# Nanobody design against the y4qH LuxR-type domain

The target was the HTH LuxR-type domain of the putative transcriptional regulator y4qH from Sinorhizobium fredii.

Target sequence: AVQKIPALSLREKECVLWVARGKSSWDIGVIMRISENTVNFHIKNVMRKLGTSSRTVAAIKAISLG

Starting nanobody, numbered sequentially along the chain: EVQLLESGGGEVQPGGSLRLSCAASGFTVSRYYMSWYRQAPGKQREWVSIILDGGSTFYAESVKGRFTISRDNAKNTLYLQMSSLRAEDTAVYYCARIDLGRPPSSGELAQHYWGQGTLVTVKP

Folding the sequences together gives this model.
């Protein structure tokens, strides 16, 4: 089995998938119809849960761990 | 049918180098996120490195600066160049194709397609 990660909320999963696809927070906000600040909030939560200071690394860790 | 076939594993002295290969069939490696994982005896499988479809690469902190992921699109093959090997690098190494989940999603973030693995042993 792969290392477990903390559970991500639905919004956190959505944001992280778009980050993995190379989208900016502004782009993600347009796609999800929420503010850029709300996107950043979700991404910061993922970074905290995964113990990294990089949004890109956070997304990659989430994707790689499943 | 997606198939991944790893090779290049073996025994090596500490400080040594190896290059692992992963021959892919049934898909084009450059169109997918491709990754290496490893599993030491008695431990959970851990992520090592990933190359994105656009060519960007990322590494686990424990291997950064020592391992390099790359691909050869003409040969449809993924590589992991390992150097400065340590005893802690001893593991079965797995190649993986990663299919990202589709937003919006309540399911898994990704689906993995695994090879059978190749053993790397770094002698004490």
């Amino acid at each position: 089995a792969v290392q477990k990660i903390p559970a991500l909320s639905l919004r956190e999963k959505e944001c992280v998938l778009w980050v993995a696809r190379g989208k900016s927070s502004w782009d993600i906000g347009v796609i999800m119809r929420i503010s850029e600040n709300t996107v950043n909030f979700h991404i910061k939560n993922v970074m905290r849960k995964l113990g990294t200071s990089s949004r890109t690394v956070a997304a990659i860790k989430a994707i790689s761990l499943g | 049918e997606v198939q991944l076939l790893e090779s290049g594993g073996g025994e090596v002295q500490p400080g040594g180098s190896l290059r692992l290969s992963c021959a892919a069939s049934g898909f084009t490696v450059s169109r997918y996120y491709m990754s290496w994982y490893r599993q030491a005896p008695g431990k959970q499988r851990e992520w090592v490195s990933i190359i994105l479809d656009g060519g960007s690469t990322f590494y686990a902190e424990s291997v950064k600066g020592r391992f390099t992921i790359s691909r050869d699109n003409a040969k449809n093959t993924l590589y992991l160049q390992m150097s400065s090997l340590r005893a802690e690098d001893t593991a079965v190494y797995y190649c993986a194709r990663i299919d990202l989940g589709r937003p919006p999603s309540s399911g898994e973030l990704a689906q993995h397609y695994w090879g059978q693995g190749t053993l790397v042993t770094v002698k004490p």

All structures and binding outcomes described here were predicted by computer, and none was measured.

## CDR3 and the neighbouring CDR1 tyrosine

The first mutant carried H112L, near the end of the binder's CDR3, and its predicted affinity was essentially unaltered. Histidine had hydrogen-bonded to the backbone of target S64, whereas leucine only grazed target I63 and S64. That bond therefore seemed dispensable, and the starting design remained the incumbent, the best design so far.

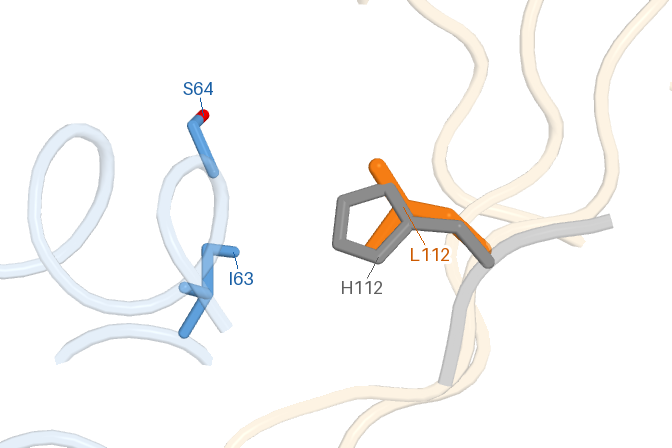
H112L beside target I63 and S64, with the old side chain gray, the new one orange and target residues blue. Here and below, any dashes link polar atoms that lie close in one sampled model; the text counts only contacts that most of the models share.

The triple mutant Y33L/S106L/L109F was modelled as roughly equivalent to the incumbent and was set aside. In CDR1, L33 lost the tyrosine's hydrogen bond to the backbone of target A20. In CDR3, L106 settled against target L10, and F109 added target V16 and I63 to existing contacts with K13, L17 and A62. Binder G107 lost its backbone bond to target K13. Extra nonpolar contact may have offset the lost bonds, but the swaps were not tested separately.

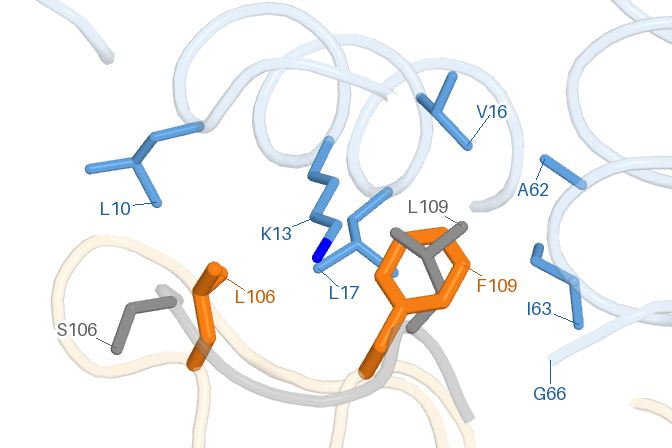
L109F and S106L with target L10, K13, V16, L17, A62 and I63.

With L100D installed, the nanobody was expected to be an inferior binder. Leucine had rested against target R21 and I63, while the mutant could not be placed reliably. An arginine neighbour might seem to invite an acid, but the result suggested that this site needed nonpolar surface, which can lie along both isoleucine and the stem of arginine.

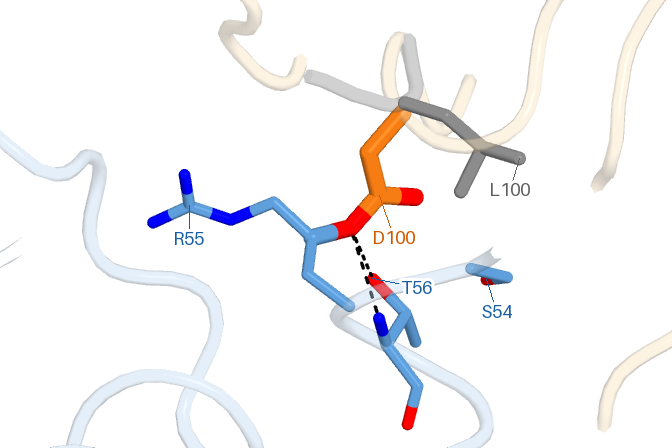
L100D, with the old binder laid onto the new pose, near target S54, R55 and T56.

I98L was predicted to make a slightly better binder and became the incumbent. Isoleucine had only brushed target I63 and S64, whereas leucine made firm contact with I63. The two side chains are the same size, so moving the branch away from the backbone probably improved the fit.

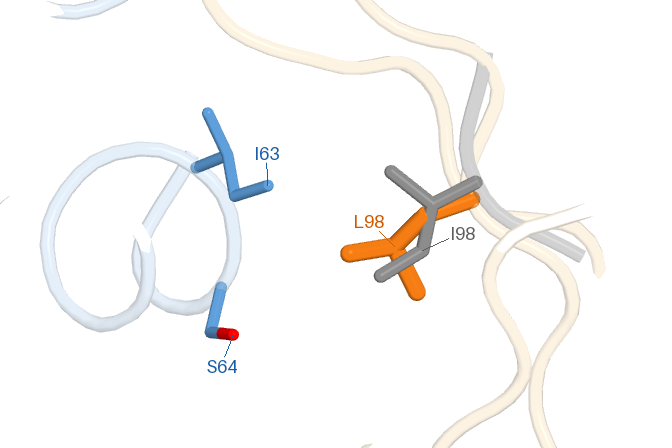
I98L beside target I63 and S64.

Against this new incumbent, P103Y about tied on predicted affinity and was not kept. Proline had lain against target L17 and W18, but tyrosine merely skimmed target L10, E14 and L17, and binder L109 also lost L17. New framework hydrogen bonds, from R45 to target A1 and Q3 and from W47 to target S64, may have compensated.

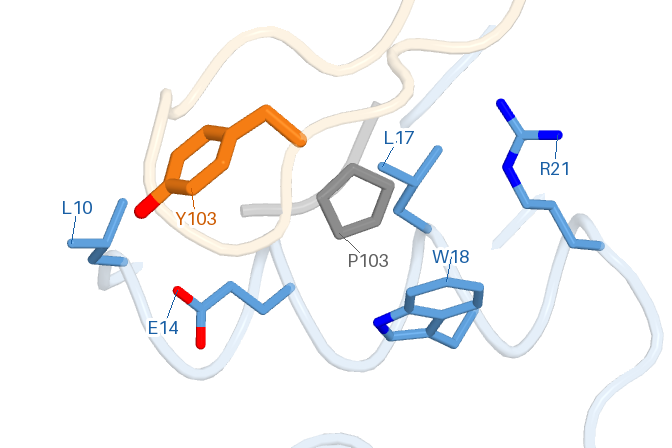
P103Y with target L10, E14, L17, W18 and R21.

H112F was about equivalent to the incumbent in computed binding and was not adopted. The phenyl ring lay against target I63 and S64, replacing histidine's hydrogen bond, while binder Y37 also lost its bond to the S64 backbone. This looked like an even trade of polar for nonpolar contact.

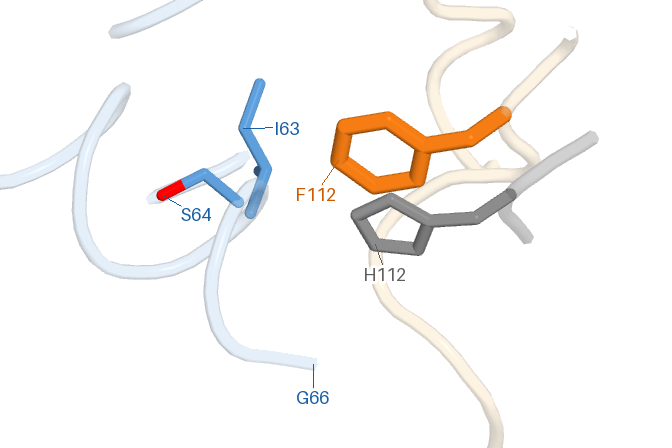
H112F beside target I63, S64 and G66.

## CDR3 across target L17, R21 and I63

Predicted affinity for G101F/P103L/A110M was severely compromised. In the incumbent, the G101 backbone bonded to target R21, P103 covered target L17 and W18, and A110 met target I63. The mutant had no dependable pose. Three larger side chains may have crowded or reshaped the loop, though no single swap could be blamed.

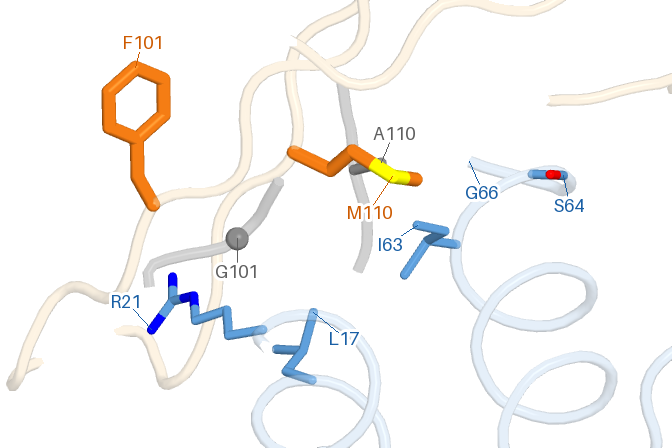
A110M and G101F with target L17, R21, I63, S64 and G66.

The single swap G101Q was modelled as worse than the incumbent. Its backbone hydrogen bond to target R21 survived, so the local contact did not explain the loss. Farther away, binder Y33 and L52 lost contact with target I63 and I60, respectively. Glycine permits backbone shapes that other residues resist, and replacing it may have changed how the nanobody sat.

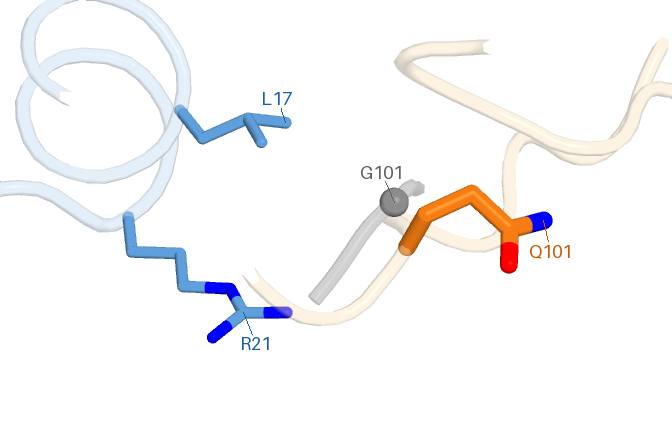
G101Q beside target L17 and R21.

With L98I/E108S/Q111K installed, the nanobody was expected to bind about equally well, and the incumbent stayed. Restoring I98 loosened the contact with target I63. S108, like the glutamate, only grazed target G66, and position 111 had no lasting contact in either form. New backbone bonds from binder R45 to target A1 and Q3 may have masked the small cost of the reversion.

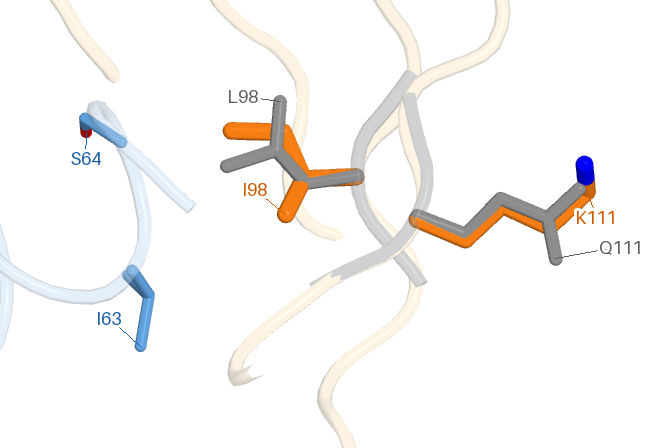
L98I and Q111K with target I63 and S64.

A110V was predicted to be a roughly neutral change and was left behind. Valine met target I63 as alanine had, but binder Y33, L98 and L109 all lost contact with that residue. The added bulk seemed to displace its neighbours without improving coverage.

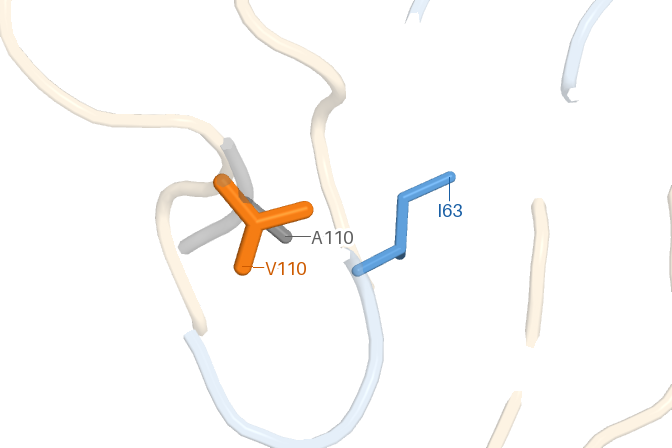
A110V beside target I63.

Against the incumbent, L100Y lost heavily on predicted affinity. Leucine's fit against target R21 and I63 gave way to a complex too uncertain to interpret. Since both a small acid and a large aromatic had fared badly here, the site probably selected for size as well as nonpolar character.

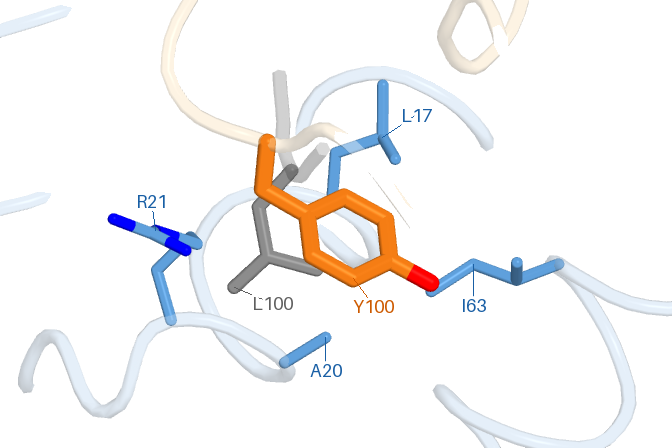
L100Y, with the old binder laid onto the new pose, near target L17, A20, R21 and I63.

P103Q was weaker than the incumbent in computed binding. Glutamine found no stable partner where proline had covered target L17 and W18, and binder L109 again lost L17. Tyrosine had been tolerated, so proline itself was not essential. A flexible polar chain may simply have suited this hydrophobic patch less than either ring.

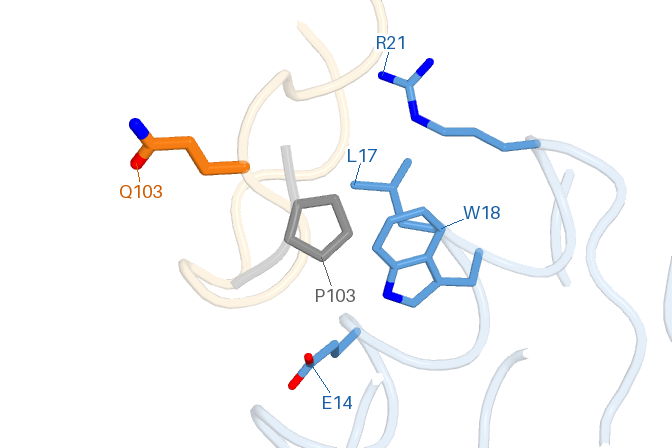
P103Q with target E14, L17, W18 and R21.

Predicted affinity for G101L was probably compromised. The backbone bond to target R21 disappeared, leaving only glancing contact with target L17 and R21, and binder L98 and A110 lost target I63. As with glutamine, adding a side chain here seemed to disturb contacts well beyond the swap.

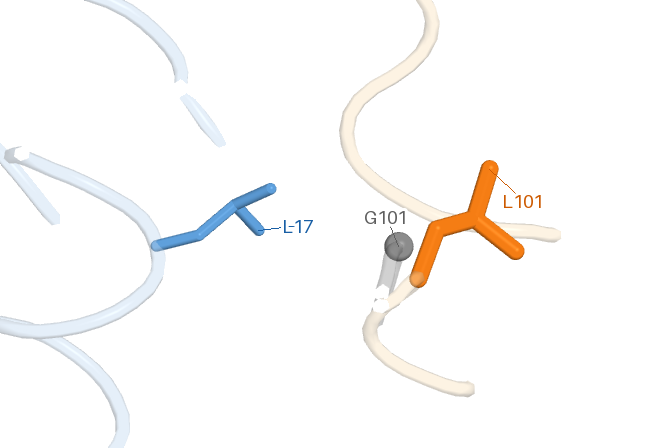
G101L beside target L17.

## CDR1, CDR2 and the flank of CDR3

R31N/G54S/H112F was modelled as slightly better and became the incumbent, its swaps joining I98L. Neither position 31 in CDR1 nor 54 in CDR2 held a steady target contact before or after. F112 gave up histidine's hydrogen bond for light contact with target I63 and S64, and binder F58 gained target V57. H112F alone had been neutral, so the gain appeared to need at least one other swap, but the contacts did not clearly explain it.

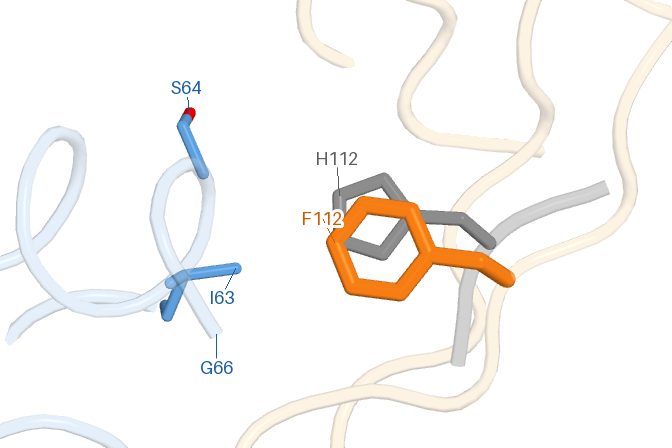
H112F beside target I63, S64 and G66.

With Y33M/G101I/E108V installed, the nanobody was expected to be an inferior binder. M33 lay against target A20 but could not make tyrosine's hydrogen bond to its backbone. I101 lost the bond to target R21 and only brushed L17, while V108 gained a faint contact with target G66. The whole pose shifted. This agreed with the other G101 replacements, although the swaps' effects could not be separated.

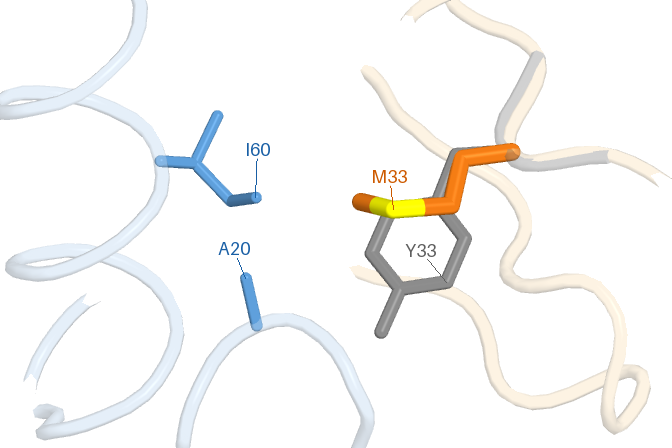
Y33M, with the old binder laid onto the new pose, near target A20 and I60.

L52F, in CDR2, was predicted to make a better binder and was carried forward. Leucine had reached only target I60, whereas phenylalanine spanned T56 and I60. Binder W47 gained target V57 and I60 while losing S64, and the hydrogen bond from binder Y37 moved from the backbone of S64 to its side chain. The broader ring probably covered this face of the target helix more completely.

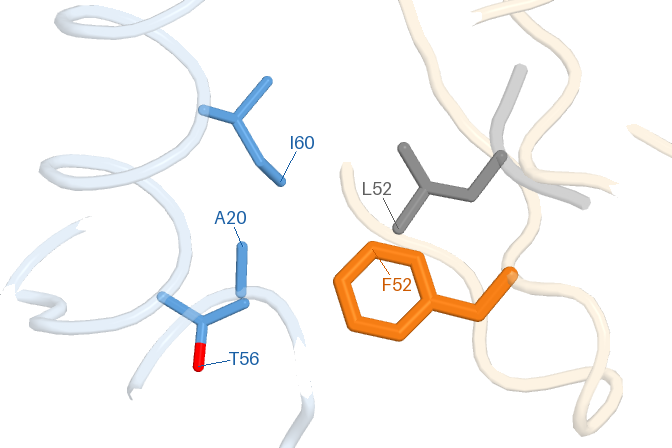
L52F with target A20, T56 and I60.

## The whole interface

The best design carried R31N/L52F/G54S/I98L/H112F. It was predicted to bind far better than the starting nanobody, with moderate confidence in the modelled interface.

Final sequence: EVQLLESGGGEVQPGGSLRLSCAASGFTVSNYYMSWYRQAPGKQREWVSIIFDSGSTFYAESVKGRFTISRDNAKNTLYLQMSSLRAEDTAVYYCARLDLGRPPSSGELAQFYWGQGTLVTVKP

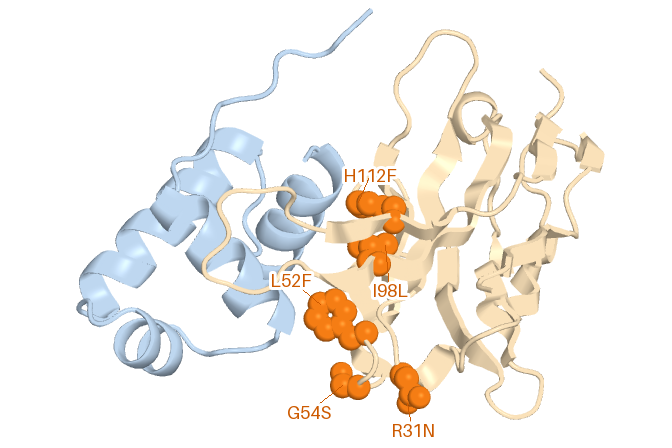
The final complex, with the target pale blue, the binder pale orange and side chains that differ from the start as orange spheres.

The predictions favored nonpolar coverage of the target helix bearing T56, I60 and I63. Binder W47, I50, F52 and F58 surrounded I60, with phenylalanine at 52 giving the clearest gain from a single swap. Binder L100, L109 and F112 met I63, and leucine was slightly preferred to isoleucine at 98. On the target's other contacted helix, binder P103 covered L17 and W18, and P104 met E14. Hydrogen bonds ran from binder Y33 to target A20, from Y37 to target S64, and from the backbone of L100 and G101 to target R21.

The predictions also favored keeping leucine at 100, glycine at 101 and a ring such as proline at 103, while position 112 accepted several side chains. They argued against an acid or a bulky aromatic at 100, an added side chain at 101, and a flexible polar residue at 103.